Researcher: The target is TsaE, a tRNA threonylcarbamoyladenosine biosynthesis protein from Gammaproteobacteria.

Target sequence: MTGPAVQLIDEAATVAHGRAFAKRLTAGQIVYLEGALGAGKTTWVKGLLSGLGYAGVVTSPTFTLVECYTLPQLTLCHFDLYRLQDPQELEMIGFRDYLSPTALCCIEWPQRGVGALPRADWVLEFRHHEQGGRTLCCSRQKV

Starting minibinder: MREEPRFEDAEAEERVRRVLRRLQRSLYERALRNGGTLSEEDIREAFEELRRRTPGLPEDDARYVFFKVLRNIDFILKLAEERARREAAR

Modeller: The structures and binding effects here are all model predictions, and experiments might show something different.

Researcher: The first trial is R25W/F75N. The binder's Arg25 touches the target's Met92 and hydrogen-bonds to the Glu91 backbone, while Phe75 rests against Cys68, Tyr69 and Thr75. What happens?

Modeller: It scores below the starting design, which stays. Trp25 touches the target's Met92 and Gly94 without the hydrogen bond, and Asn75 keeps only Cys68. A small polar side chain probably covers that patch poorly, though either substitution could be responsible.

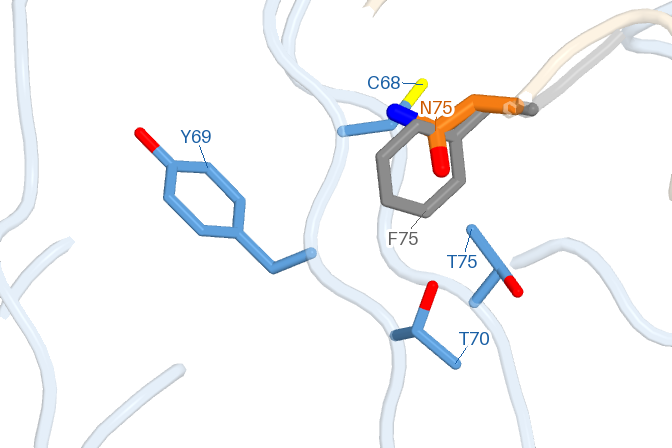
F75N beside the target's Cys68, Tyr69, Thr70 and Thr75, with the old side chain gray, the new one orange and target residues blue. These views use one predicted model apiece and draw its polar contacts as dashes; the text goes by what most predictions agree on, which may be fewer bonds.

Researcher: What about M1S/I76Y? Met1, in the binder's opening loop, touches the target's Val57, and Ile76, in helix 3, lies against Asp97 and Tyr98.

Modeller: This is expected to be a much weaker binder, and it cannot be placed reliably on the target. Tyrosine may be too bulky at position 76, but its effect is entangled with that of Ser1.

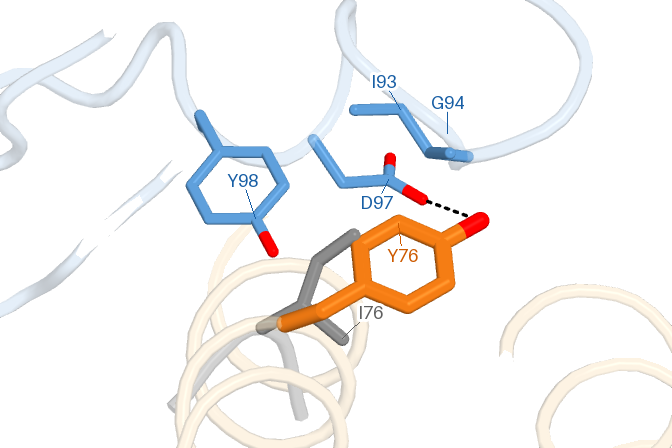
I76Y with the target's Ile93, Gly94, Asp97 and Tyr98.

Researcher: R25E/I76F changes the binder's contact with Glu91 and Met92, along with the one at Asp97 and Tyr98. How does it fare?

Modeller: The predicted effect is strongly negative, again with no trustworthy bound structure. Both designs with a ring at position 76 fare badly, which hints at crowding. However, Glu25 could also be repelled by this acidic stretch of the target.

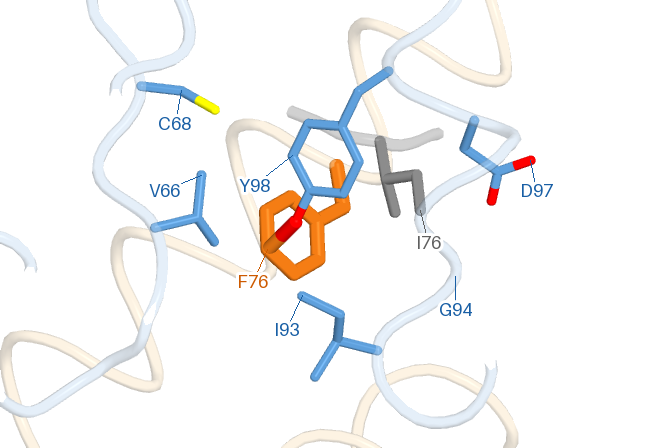
I76F among the target's Val66, Cys68, Ile93, Gly94, Asp97 and Tyr98.

Researcher: The binder's Lys78 only grazes the target's Thr70 and Thr75. What does K78R do?

Modeller: It scores about level with the starting design and is not kept. Arg78 hydrogen-bonds to the target's Thr70, but a bond at the edge of an interface may gain little over one to water.

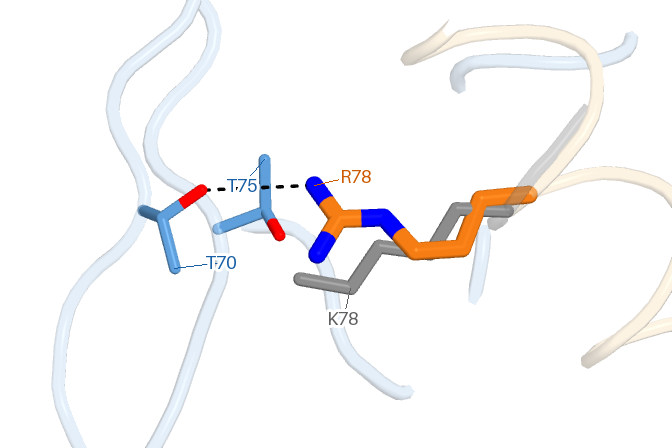
K78R near the target's Thr70 and Thr75.

Researcher: And R71M? The binder's Arg71 forms a salt bridge with the target's Glu67 and a hydrogen bond to the Cys68 backbone.

Modeller: That is expected to be a weaker binder. Met71 finds no lasting contact, and the binder's Met1 and Arg21 lose contacts too. Methionine has length but neither charge nor a hydrogen-bond donor, which this target strand seems to favor.

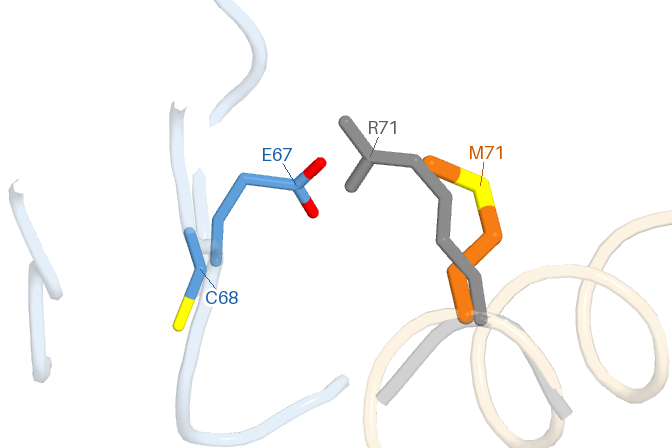
R71M with the target's Glu67 and Cys68.

Researcher: In binder helix 1, Tyr28 leans on the target's Asp97 and hydrogen-bonds to it. What comes of Y28A?

Modeller: It scores below the starting design. Ala28 makes no stable contact, and the binder's Arg21 and Gln24 lose packing against the target's Met92 and Ile93. The tyrosine may help seat the helix as well as satisfy the aspartate.

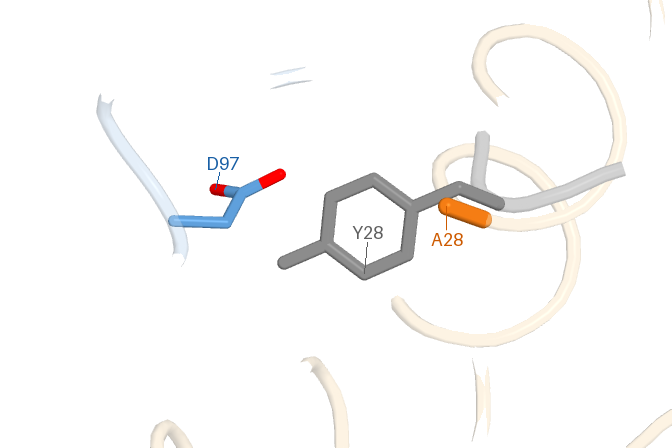
Y28A opposite the target's Asp97.

Researcher: Take R22L/F75L. The binder's Arg22 touches the target's Met92, and Phe75 covers Cys68, Tyr69 and Thr75.

Modeller: The predicted effect is strongly negative, and the binding arrangement becomes too uncertain to read contacts from. Leucine may be a poor replacement for the flat ring at position 75, although Leu22 could contribute.

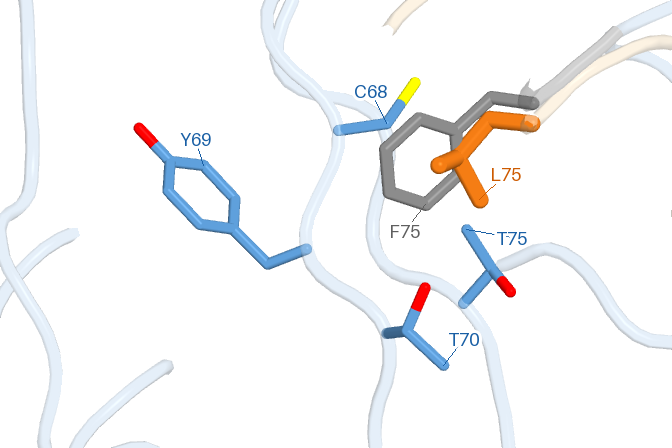
F75L with the target's Cys68, Tyr69, Thr70 and Thr75.

Researcher: What about N72Q? The binder's Asn72 has only glancing contact with the target's Thr64, Val66 and Tyr98.

Modeller: The predicted effect is about neutral, so Asn72 stays. The longer Gln72 touches the target's Val66 and hydrogen-bonds to its backbone. Losses elsewhere, including the bond from the binder's Gln24 to the Ile93 backbone, may offset that gain.

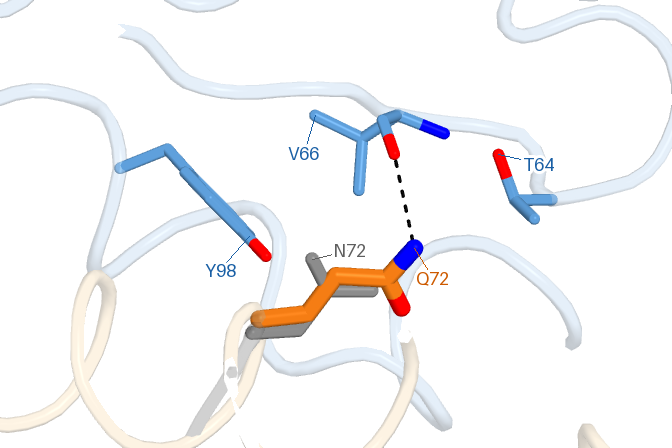
N72Q near the target's Thr64, Val66 and Tyr98.

Researcher: The binder's Lys68 lies against the target's Thr64 and forms a salt bridge with Glu67. How does K68T do?

Modeller: It is expected to be a weaker binder. Thr68 still touches Thr64, but the salt bridge goes, as does the bond from the binder's Arg71 to the Cys68 backbone. Together with R71M, this suggests that both positive charges facing the target's Glu67 matter.

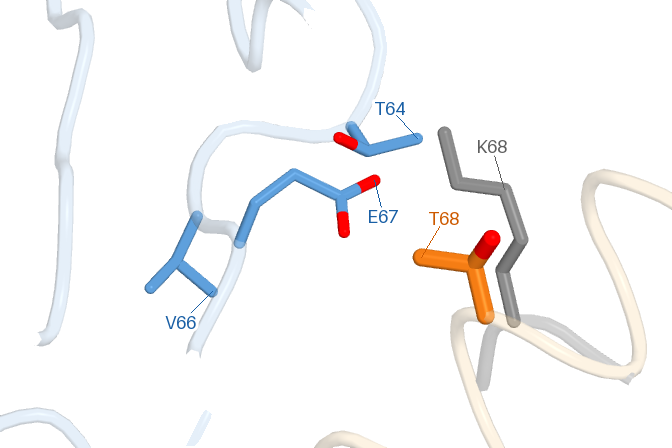
K68T with the target's Thr64, Val66 and Glu67.

Researcher: Next is R22M/I76L, where the binder's Arg22 meets the target's Met92 and Ile76 meets Asp97 and Tyr98.

Modeller: It scores above the starting design and becomes the best design so far. Met22 and Leu76 touch the same target residues as before, so the contacts do not explain the gain. Methionine may suit the nonpolar Met92, or leucine may sit better in a helix than isoleucine does.

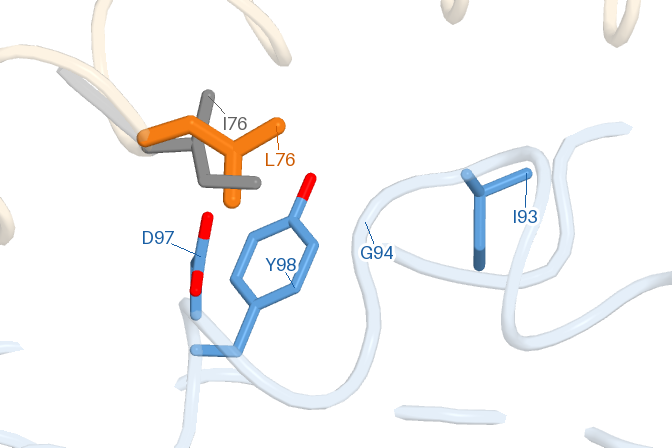
I76L with the target's Ile93, Gly94, Asp97 and Tyr98.

Researcher: On that new background, what does Q24I do? The binder's Gln24 touches the target's Ile93 and hydrogen-bonds to its backbone.

Modeller: It scores far below the best design so far. Ile24 keeps the packing but cannot form the hydrogen bond. Covering a backbone polar group without offering it a partner is probably costly, even beside a hydrophobic side chain.

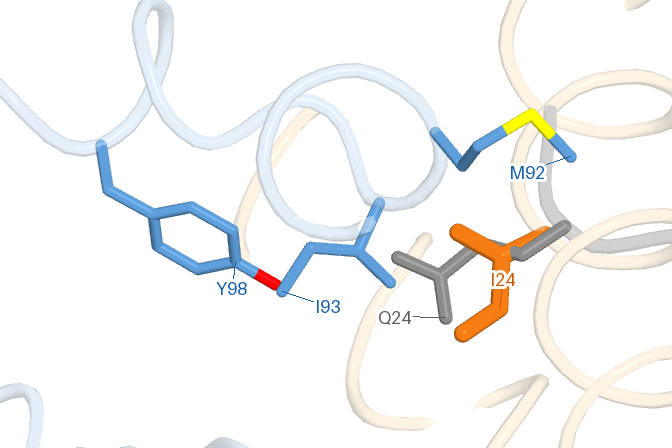
Q24I beside the target's Met92, Ile93 and Tyr98.

Researcher: And E82Y/R83N, late in helix 3? The binder's Glu82 hydrogen-bonds to the target's Thr102, and Arg83 lies against Asp97, bonding to its backbone.

Modeller: The pair is expected to give a much weaker binder. Tyr82 rests on the target's Pro101 and Thr102, while the short Asn83 only brushes Ser100 and Pro101. The added packing apparently cannot replace the hydrogen bonds, though I cannot say which loss matters more.

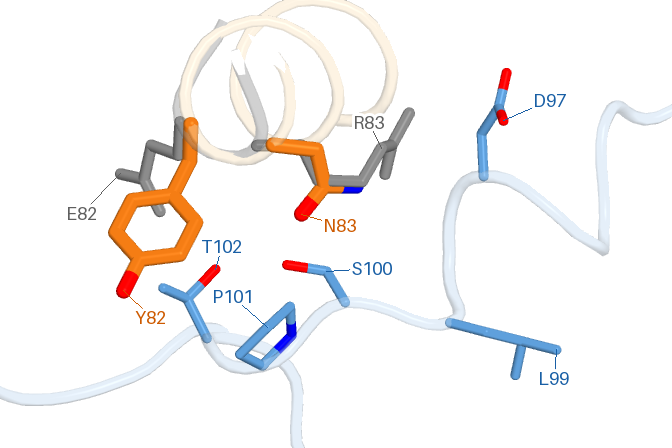
E82Y/R83N with the target's Asp97, Leu99, Ser100, Pro101 and Thr102.

Researcher: Consider E13A/R21L. The binder's Glu13 touches the target's Phe63 and forms a salt bridge with its Arg83. The binder's Arg21 lies along Glu89, Met92 and Ile93, with a salt bridge to Glu89.

Modeller: The predicted effect is positive, and this becomes the best design so far despite losing both salt bridges. Ala13 still touches the target's Phe63, and Leu21 meets Leu65, Glu89 and Met92. The binder's Glu4 and Gln24 gain hydrogen bonds to Thr62 and Tyr98, while some contacts with Phe63 disappear. Nonpolar side chains may suit this largely hydrophobic patch, but neither substitution can take the credit alone.

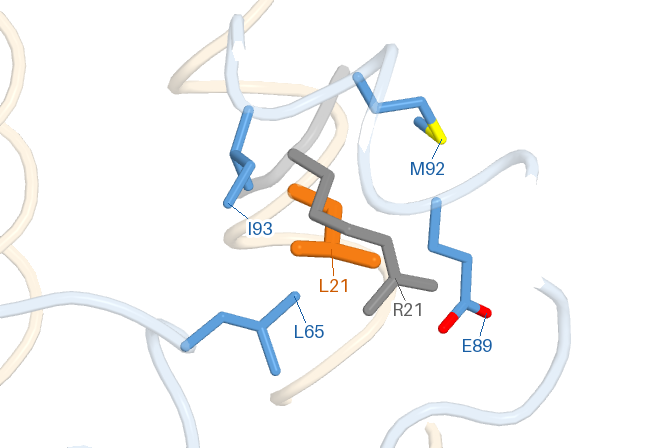
R21L with the target's Leu65, Glu89, Met92 and Ile93.

Researcher: The binder's Arg17 now touches the target's Arg83 and Gln85, bonds to the Arg83 backbone and forms a salt bridge with Glu89. What about R17Y?

Modeller: It scores about the same as the best design so far, so Arg17 remains. Tyr17 lies against the target's Phe63, Leu65 and Arg83 and hydrogen-bonds to Glu89, while the binder's Arg18 takes over the salt bridge. That looks like an even trade.

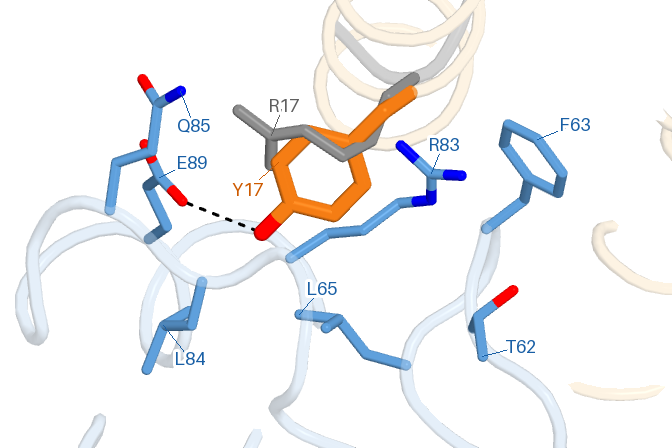
R17Y among the target's Thr62, Phe63, Leu65, Arg83, Leu84, Gln85 and Glu89.

Researcher: How does F7Y/N72K fare? The binder's Phe7 touches the target's Phe63, and Asn72 now contacts Val66 and hydrogen-bonds to its backbone.

Modeller: It scores far below the best design so far, with no dependable placement on the target. Since glutamine is tolerated at position 72, lysine's charge or greater length may be the trouble. The hydroxyl added at position 7 could also be responsible.

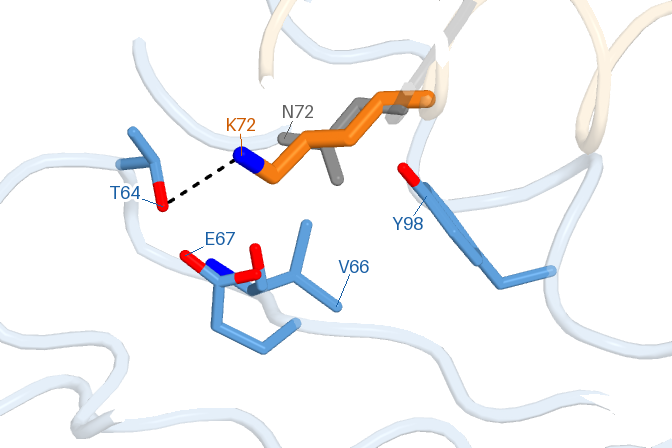
N72K near the target's Thr64, Val66, Glu67 and Tyr98.

Researcher: The binder's Leu79, in helix 3, touches the target's Tyr98. What does L79F do?

Modeller: It is expected to be a stronger binder and becomes the best design so far. Phe79 reaches the target's Thr75, Cys77, Ser100 and Ala103 as well as Tyr98, and the binder's Glu82 gains a hydrogen bond to Ser100. The ring probably fills a hollow that leucine leaves partly empty, outweighing lost contacts with the target's Thr70.

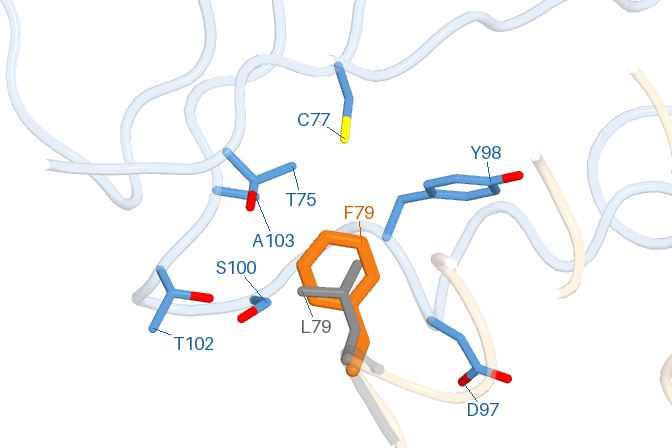
L79F with the target's Thr75, Cys77, Asp97, Tyr98, Ser100, Thr102 and Ala103.

Researcher: And F75Y, where the binder's Phe75 sits against the target's Cys68, Tyr69 and Thr75?

Modeller: The predicted effect is roughly neutral, and Phe75 stays. Tyr75 preserves that packing and hydrogen-bonds to the side chain and backbone of the target's Thr70. As with K78R, bonding to Thr70 seems to add little, so the ring is likely what counts.

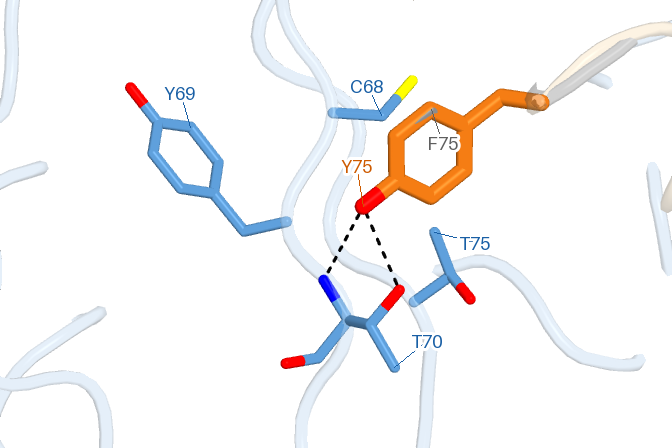
F75Y with the target's Cys68, Tyr69, Thr70 and Thr75.

Researcher: Which design is best overall?

Modeller: The one carrying E13A/R21L/R22M/I76L/L79F. It is expected to be a much stronger binder than the starting design, and its interface is predicted with confidence.

Final sequence: MREEPRFEDAEAAERVRRVLLMLQRSLYERALRNGGTLSEEDIREAFEELRRRTPGLPEDDARYVFFKVLRNIDFLLKFAEERARREAAR

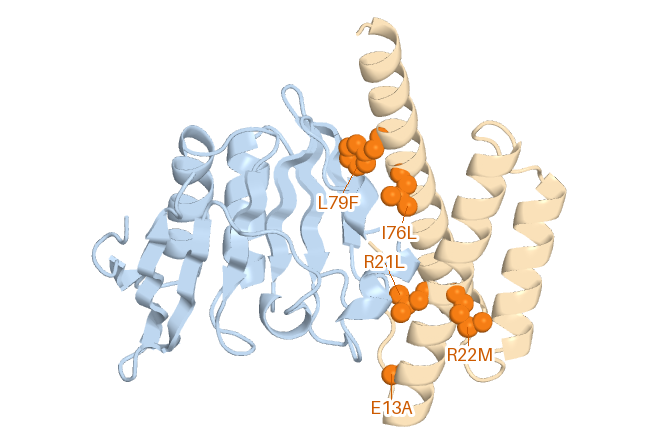
The whole final complex, with the target pale blue, the binder pale orange and side chains that differ from the start as orange spheres.

Researcher: So what does this target want from a binder?

Modeller: The predictions favor nonpolar packing combined with particular polar contacts, mainly from helices 1 and 3. The clearest packing gain is phenylalanine at binder position 79, beside the target's Cys77 and Tyr98. They also favor a ring at 75, leucine at 76, and Ala13, Leu21 and Met22 along the target's Phe63, Leu65 and Met92, though that evidence comes largely from paired substitutions.

The polar residues to keep on the binder are Gln24 for the target's Ile93 backbone, Tyr28 for Asp97, and Lys68 and Arg71 for Glu67. The binder's Glu82 and Arg83 appear valuable as a pair, facing Thr102 and Asp97. Position 17 accepts arginine or tyrosine, and 72 accepts asparagine or glutamine.

The predictions argue against stripping those polar contacts and, more tentatively, against a ring at 76, a smaller side chain at 75 or lysine at 72. Extra hydrogen bonds to the target's Thr70 bring no clear predicted benefit.